# Reading an interface: a minibinder on a bacterial glutaredoxin

The surface covered here belongs to a bacterial glutaredoxin family protein. It mixes hydrophobic and aromatic side chains with charged ones, most of them acidic. A helical minibinder of 79 residues lies across it, using its first two helices.

Target sequence: MSNQNRLIVYYREGCHLCEQMVASLHQEQVKHQASVQFEIEIIDIDDDPELVQKYDVDVPVVMYQNEVIFYHFFDAEEFKNTLRYFQHKTPLKKMK

Starting binder: HLRRRRRRRRLEEELRRLMRYLIEELVNFMQRMGVSNEEMREVLREFKEQMRRNPEGIRESLRRIKERVRRAMRRKAAQ

Modelled complex:
């Protein structure tokens, strides 16, 4: 179902990098919609003290299946690896 | 006693806000300079480690990193 192809974006209100990240991910969602579908779930970290503790200076953080795939800015090369996983279930590489 | 705890909380909050601001400034700077995504990730990892180890020196750390990036990009432009 939708859980296999779901990205989580840890986000903060008033964060320009967060807005740019979400916009980039939505553009990719539209660009690839004929071949692969995925969901984007946005979580405001300020709603949860544990999330603030983890990600306060790292937002935006994009996660897939509990692994960070990138943070701060959208990375098209790293995102290609994630798309391959959505389509073919190849192993997801760890974030650097 | 209570005044010291309130002041410490305010300083910690101010430091975290500064850290977020400087990270955003560094990302914007590197994007304007045309730094590759791989290099940006490496520089950010280094900057965040410097912030963790020496929070009082983070503005100087940023200055040094920006100078290093400028130098590297000038060398690429000269090739």
């Amino acid at each position: 179902m939708s859980n296999q192809n779901r990205l989580i974006v840890y986000y903060r209100e008033g964060c320009h990098l967060c807005e740019q990240m979400v916009a980039s991910l939505h553009q990719e969602q539209v660009k690839h919609q004929a071949s692969v579908q995925f969901e984007i779930e946005i979580i405001d970290i300020d709603d949860d003290p544990e999330l603030v503790q983890k990600y306060d200076v790292d937002v935006p953080v994009v996660m897939y299946q509990n692994e960070v795939i990138f943070y701060h800015f959208f990375d098209a090369e790293e995102f290609k690896n994630t798309l391959r996983y959505f389509q073919h279930k190849t192993p997801l590489k760890k974030m650097k | 006693h209570l005044r010291r705890r309130r002041r410490r909380r305010r300083l910690e909050e101010e430091l975290r806000r500064l850290m977020r601001y400087l990270i955003e400034e560094l990302v914007n700077f590197m994007q304007r300079m045309g730094v590759s995504n791989e290099e940006m990730r490496e520089v950010l990892r280094e900057f965040k480690e410097q912030m963790r180890r020496n929070p009082e020196g983070i503005r100087e750390s940023l200055r040094r990193i920006k100078e290093r990036v400028r130098r590297a990009m000038r060398r690429k432009a000269a090739q």

All structures and binding outcomes below are computed, not measured. Each mutant alters the binder and is compared with the parent, the best design up to that point. Mutations come in pairs, so neither member can simply be given the credit or blame.

## 1. E24L and L44W

Binder Glu24, in helix 1, rests against target His16 and Leu17, while Leu44, in helix 2, touches target His72 and Phe73. In the presence of E24L and L44W, predicted binding appears greatly diminished. No reliable pose emerges, so the new contacts are unknown. Tryptophan may be too bulky, or position 24 may need its carboxylate.

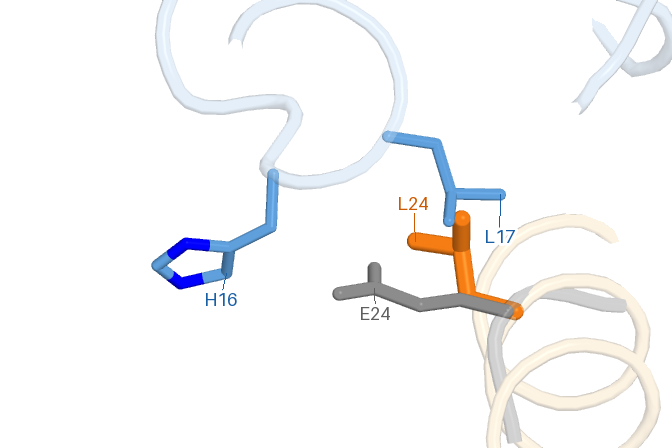
E24L near target His16 and Leu17, overlaid on the parent's pose, with the old side chain gray, the new one orange and target residues blue. These views use one predicted model apiece and draw its polar contacts as dashes; the text follows the consensus of the predictions, so the two can differ.

## 2. V27Q and M40I

Binder Val27 in helix 1 contacts target Leu17 and Phe73, and Met40 in helix 2 also meets that phenylalanine. The calculation gives much weaker binding, with no dependable placement. A polar amide probably suits this greasy patch poorly, and branched isoleucine may lack methionine's reach.

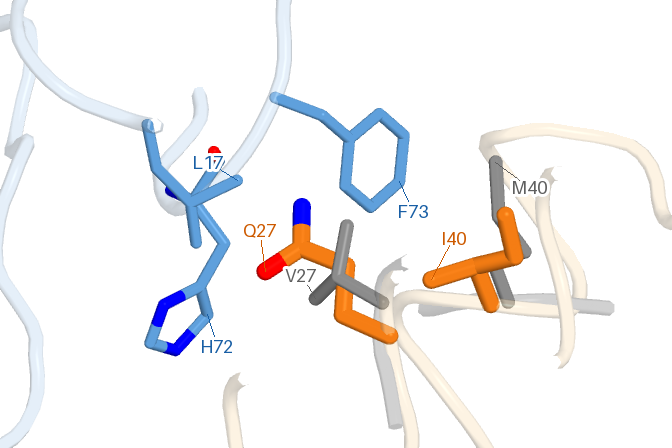
V27Q and M40I on the parent's pose, with target Leu17, His72 and Phe73.

## 3. R16Y and V27N

In helix 1, binder Arg16 lies against target Asp56 and forms a salt bridge with it; Val27 touches target Leu17 and Phe73. The mutant is predicted to bind far less tightly than the parent. Its position is uncertain, but tyrosine cannot keep the charge pair, and asparagine plausibly repeats the problem of polarity beside hydrophobic groups.

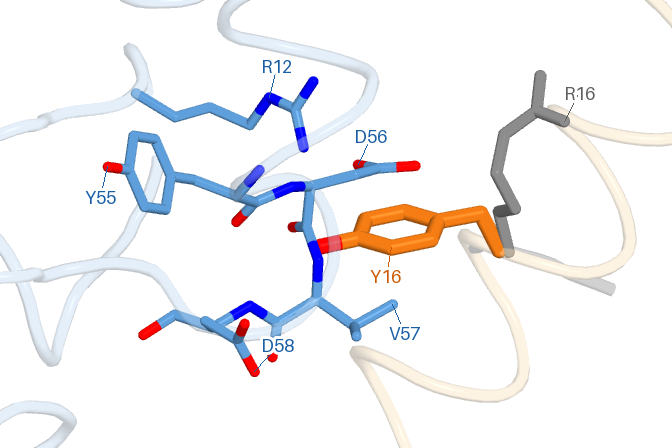
R16Y on the parent's pose, with target Arg12, Asp56 and their neighbors.

## 4. R45E and G57H

Neither binder Arg45 in helix 2 nor Gly57 in a loop touches the target consistently. What this pair does to predicted binding is improve it, and the mutant becomes the parent.

Glu45 packs against target Tyr71 and hydrogen-bonds to it, despite lying near the like-charged target Asp58. Binder Arg41 also reaches that tyrosine, while His57 makes no lasting contact. The added contacts may help, as may relief of repulsion along the binder's positively charged helix 2.

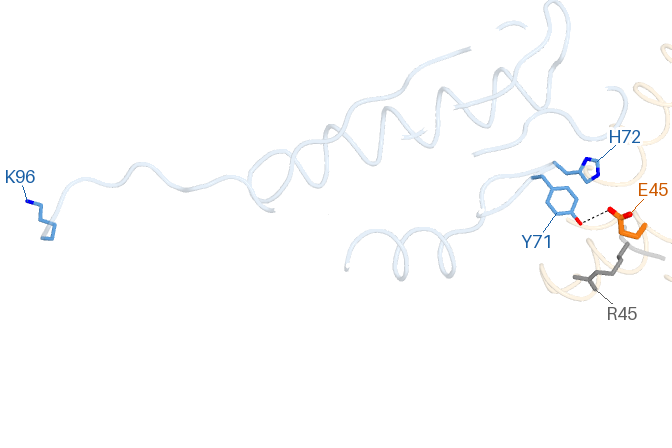
R45E with target Tyr71, His72 and Lys96.

## 5. E24Q and Q50D

Binder Glu24 sits against target His16 and Leu17; Gln50, in helix 2, has no regular target partner. Under these mutations, the modelled interface becomes much weaker.

Gln24 only grazes target His16, and Asp50 stays off the interface. Binder Arg41 gains a hydrogen bond to the backbone of target Phe73, but packing is lost at binder Asn37, Arg41 and Lys48. Glutamine has nearly glutamate's shape, which hints that the charge matters, although aspartate could also unsettle helix 2.

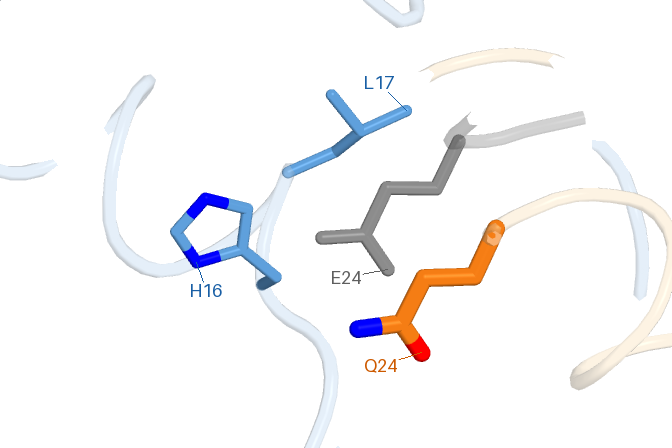
E24Q with target His16 and Leu17.

## 6. R20K and V27I

Binder Arg20 in helix 1 forms a salt bridge with target Asp56 and touches target Val57 and the like-charged Arg12. Val27 meets target Leu17 and Phe73. Put simply, R20K with V27I is expected to make the binder stick far less tightly.

Both changes are conservative, yet no trustworthy pose results. Lysine lacks arginine's flat, multiply hydrogen-bonding tip, and isoleucine's extra carbon may crowd a close fit.

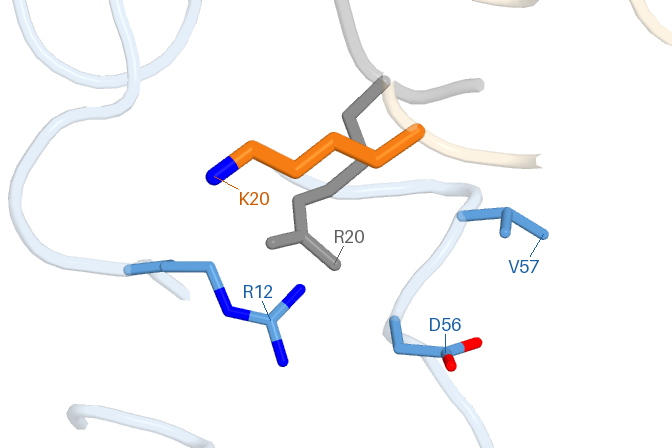
R20K with target Arg12, Asp56 and Val57.

## 7. N37G and E45V

In helix 2, binder Asn37 contacts target Phe73 and Asp75, and Glu45 engages target Tyr71 while lying near Asp58. With N37G and E45V, predicted binding appears enhanced. This mutant, which retains His57, is the new parent.

Gly37 just brushes the target, and Val45 has no steady partner. Binder Arg16, Arg20 and Val27 also lose their packing against target Asp56, Arg12 and Phe73, respectively. Contacts alone do not explain the gain. Glycine may let the helix settle more comfortably, and valine removes a negative charge near target Asp58.

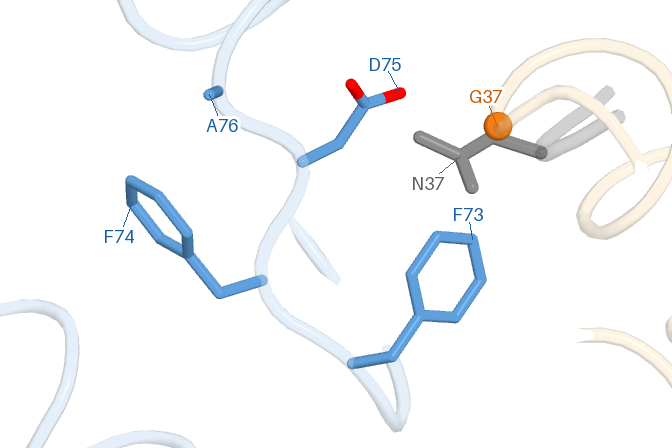
N37G with target Phe73, Phe74, Asp75 and Ala76.

## 8. E24P and V27M

Binder Glu24 touches target His16 and Leu17, and Val27 shares that leucine. Much weaker binding is computed for this pair, and the binder cannot be placed with confidence. Proline lacks the backbone NH that a helix needs and probably distorts helix 1, while methionine may be too long.

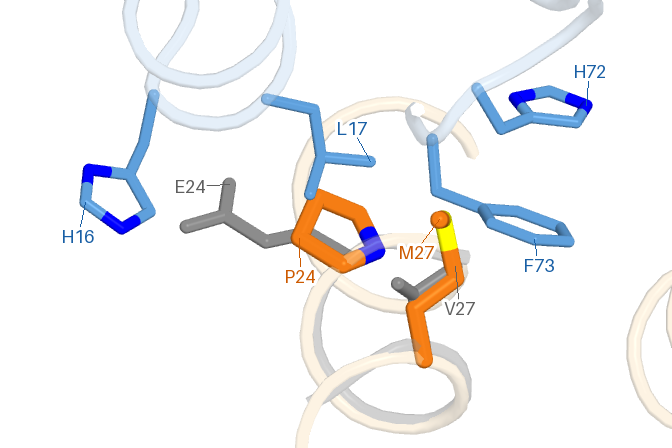
E24P and V27M on the parent's pose, with target His16, Leu17, His72 and Phe73.

## 9. E14R and G37A

Binder Glu14 in helix 1 has no consistent target contact; Gly37 skims target Phe73 and Asp75. The mutant is predicted to bind less tightly than the parent.

Ala37 packs against target Phe73, binder Arg16 regains packing on target Asp56, and Arg14 stays clear. Added contact is thus no guarantee of improvement. Even a methyl group may be unwelcome at 37, or another arginine may strain an already very positive helix 1.

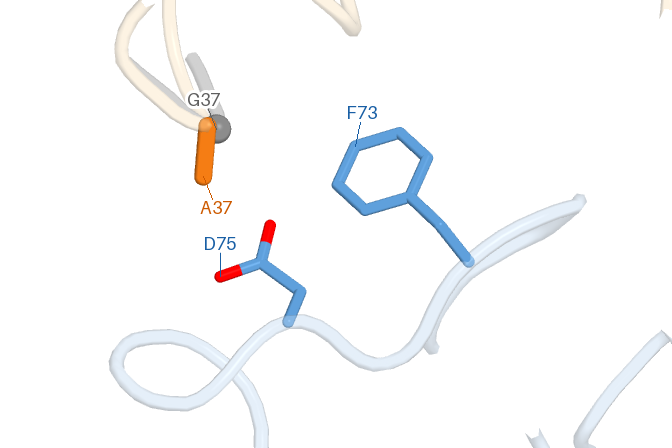
G37A with target Phe73 and Asp75.

## 10. V45E and F47L

Binder Val45 and Phe47, both in helix 2, make no steady contact with the target. The predicted effect of the pair is to reduce binding.

Glu45 recovers its hydrogen bond and packing with target Tyr71, while Leu47 remains off the interface. Those contacts therefore do not ensure a gain, a reason for caution in interpreting mutant 4. Shrinking Phe47 might also loosen the binder's own core.

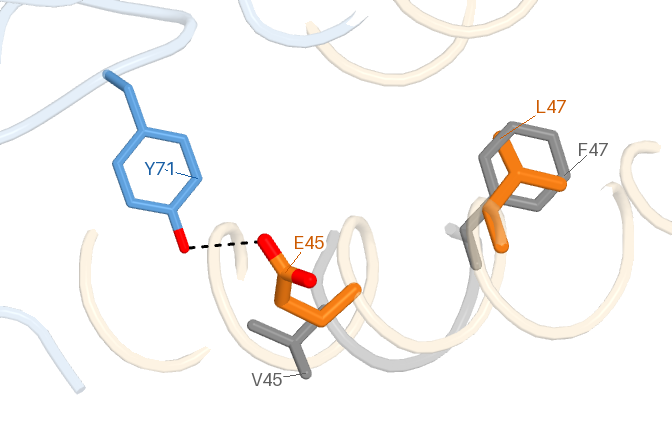
V45E and F47L with target Tyr71.

## 11. R16M and R20K

Binder Arg16 and Arg20 both form salt bridges with target Asp56, and Arg20 also touches target Val57. Under these mutations, the interface is predicted to weaken sharply.

Met16 packs against target Asp56 and Val57, Lys20 keeps arginine's contacts, and binder Val27 returns to target Phe73. The added packing seems a poor exchange for the charge pair at 16, and lysine may be an imperfect substitute at 20.

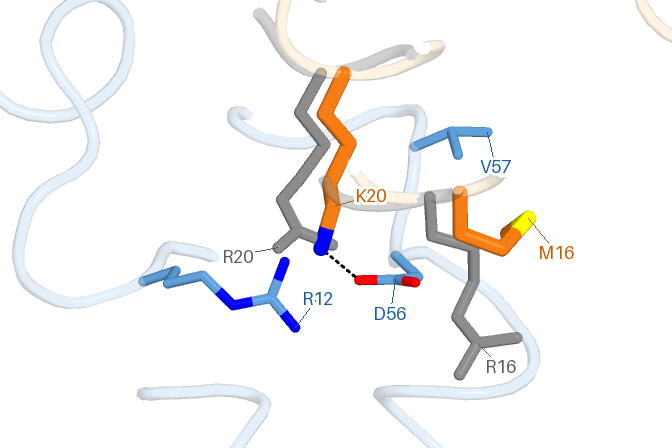
R16M and R20K with target Arg12, Asp56 and Val57.

## 12. I23V and R41G

Binder Ile23 in helix 1 contacts target Val57 and His72. Arg41 in helix 2 lies on target Phe73 and forms salt bridges with Asp75 and Glu78. In short, the modelled binder sticks far less tightly, and its pose is unresolved. Glycine can supply none of arginine's side-chain interactions, and valine may leave a gap.

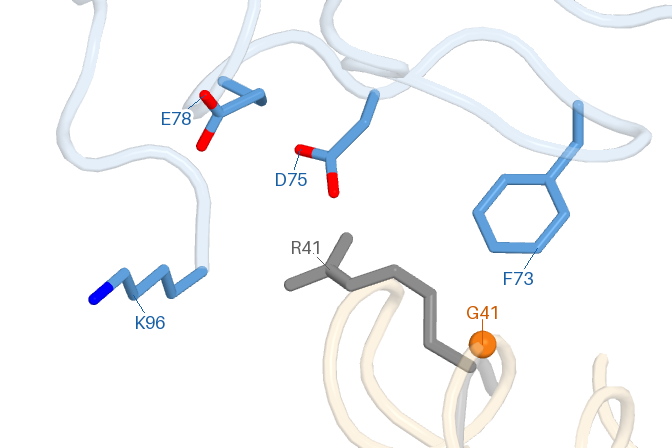
R41G with target Phe73, Asp75, Glu78 and Lys96.

## 13. R20K and G37M

Binder Arg20 engages target Asp56 and Val57, while Gly37 lightly touches target Phe73 and Asp75. With both mutations present, predicted binding appears severely diminished, with no credible placement. Lysine at 20 again accompanies a large loss, though methionine could equally obstruct a spot that seems to favor little bulk.

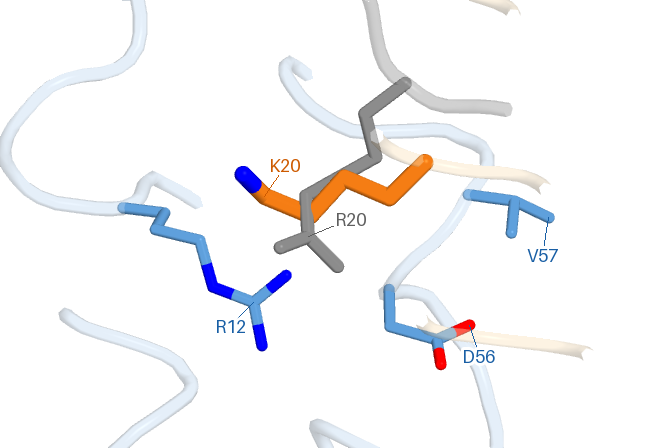
R20K with target Arg12, Asp56 and Val57.

## 14. R20M and I23T

Binder Arg20 pairs with target Asp56 and shares target Val57 with Ile23, which also meets target His72. The computed result is far weaker binding.

Met20 touches only target Arg12, and Thr23 only target His72. Binder Arg16 packs on target Asp56 but comes near the like-charged Arg12. Losing the salt bridge at 20 and both residues' hold on target Val57 is the likely cost.

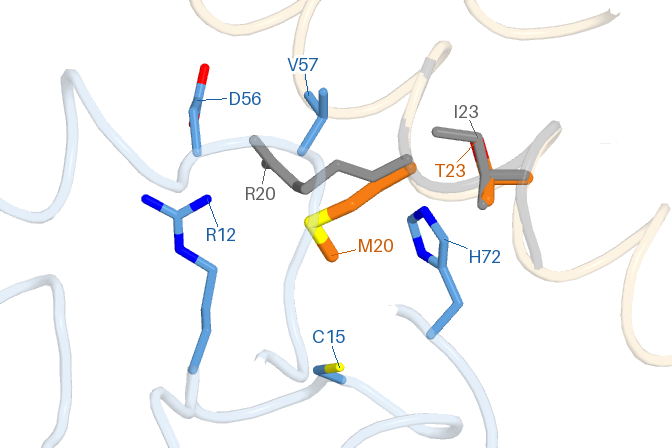
R20M and I23T with target Arg12, Asp56, Val57 and His72.

## 15. R16K and E24K

Binder Arg16 pairs with target Asp56, and Glu24 rests on target His16 and Leu17. This mutant is expected to bind much less tightly than the parent, and no clear pose is found. R16K preserves charge whereas E24K reverses it, making the latter the more natural suspect, though neither is tested alone.

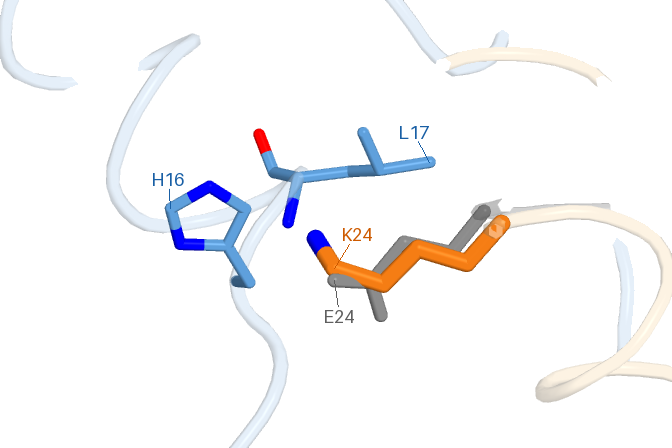
E24K on the parent's pose, with target His16 and Leu17.

## 16. R16L and L44Y

Binder Arg16 bridges to target Asp56; Leu44 fits against target His72 and Phe73. The pair reduces predicted binding drastically and leaves the placement in doubt. Leucine cannot form the salt bridge, and tyrosine, like tryptophan earlier, may crowd the target's rings.

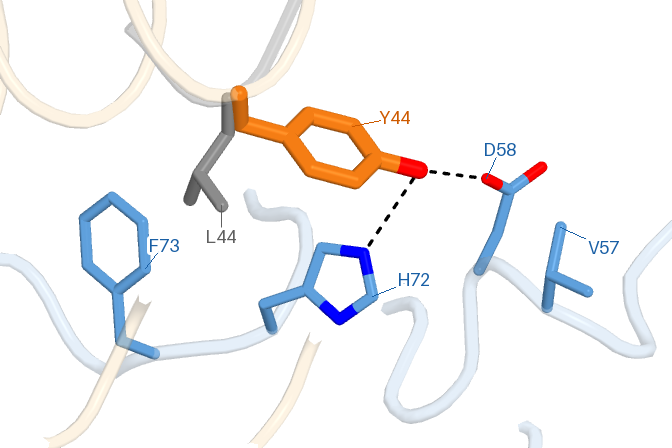
L44Y with target Val57, Asp58, His72 and Phe73.

## 17. R3L and E24H

Binder Arg3, near the start of helix 1, has no stable target contact, whereas Glu24 touches target His16 and Leu17. Under R3L and E24H, the modelled interface becomes far weaker.

His24 keeps target Leu17 but loses His16. Leu3 makes no steady contact, and binder Val27 regains target Phe73. As in mutant 5, the results suggest that a carboxylate suits the target histidine better than the alternatives.

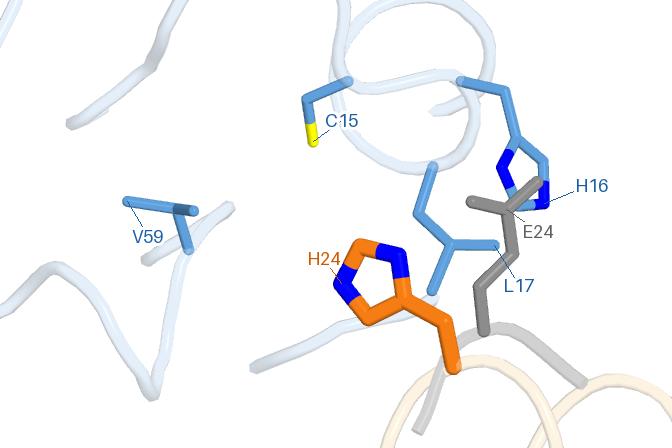
E24H with target Cys15, His16, Leu17 and Val59.

## 18. R3L and S61I

Neither binder Arg3 nor Ser61, in helix 3, regularly meets the target. Simply put, this mutant is predicted to stick less tightly.

Both new residues stay off the interface, and binder Val27 regains target Phe73, so the contacts offer no explanation. The loss is smaller than in mutant 17, which shares R3L, suggesting that E24H contributes there.

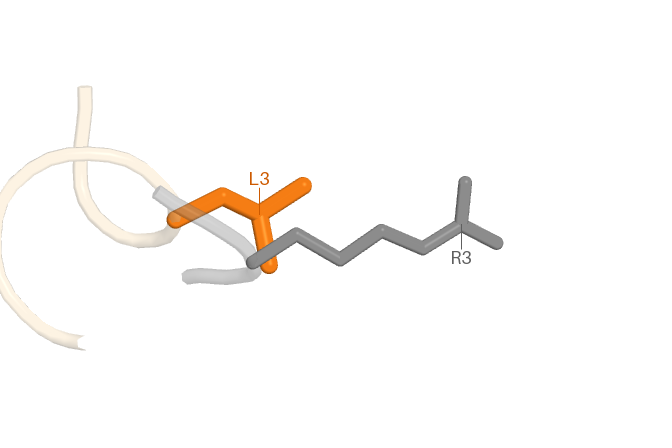
R3L, with no target residue close enough to draw.

## 19. R20L and I23T

Binder Arg20 contacts target Asp56 and Val57 and lies near Arg12; Ile23 touches target Val57 and His72. In the presence of R20L and I23T, predicted binding appears greatly diminished.

Leu20 keeps target Val57 but has no salt bridge, Thr23 keeps only target His72, and binder Arg16 approaches target Arg12. Compared with mutant 14, retaining hydrophobic contact at 20 brings no rescue. The missing charge, the smaller and more polar threonine, or both are probably responsible.

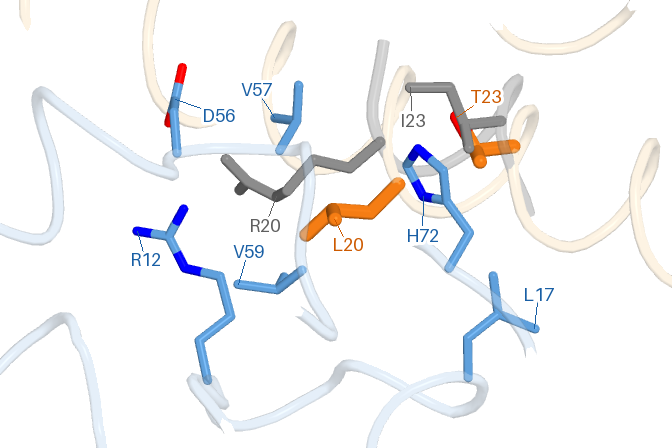
R20L and I23T with target Arg12, Asp56, Val57 and His72.

## What this target wants from a binder

The best design is mutant 7, which carries N37G, R45V and G57H relative to the start. It is predicted to bind better than the starting binder, with a confidently modelled interface.

Final binder: HLRRRRRRRRLEEELRRLMRYLIEELVNFMQRMGVSGEEMREVLVEFKEQMRRNPEHIRESLRRIKERVRRAMRRKAAQ

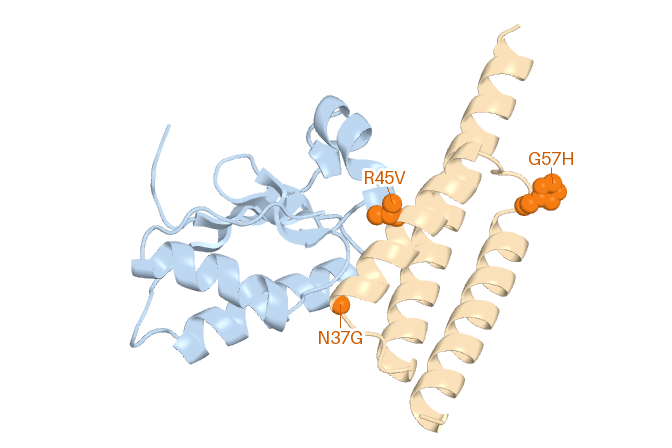
The final complex, with the target pale blue, the binder pale orange and side chains that differ from the start as orange spheres.

The predictions favor hydrophobic packing supported by well-placed charges. Binder Met19 and Ile23 cover target Val57, Val27 meets target Leu17, and Met40 and Leu44 lie on target Phe73, with Ile23 and Leu44 also touching target His72. These sites appear to suit aliphatic side chains of their present size, although Met19 is never varied.

Binder Arg16 and Arg20 pair with target Asp56, Arg41 with target Asp75 and Glu78, and the untested Lys48 with target Asp58. Binder Glu24 is preferred beside target His16 and Leu17, and glycine fares best at binder position 37. Position 45 need not touch the target.

With the caution that every mutation has a partner, the predictions argue against polar residues at binder positions 23 and 27, aromatic bulk at 44, a larger residue at 37, and replacing Glu24 or the interface arginines, even where lysine would preserve an arginine's charge.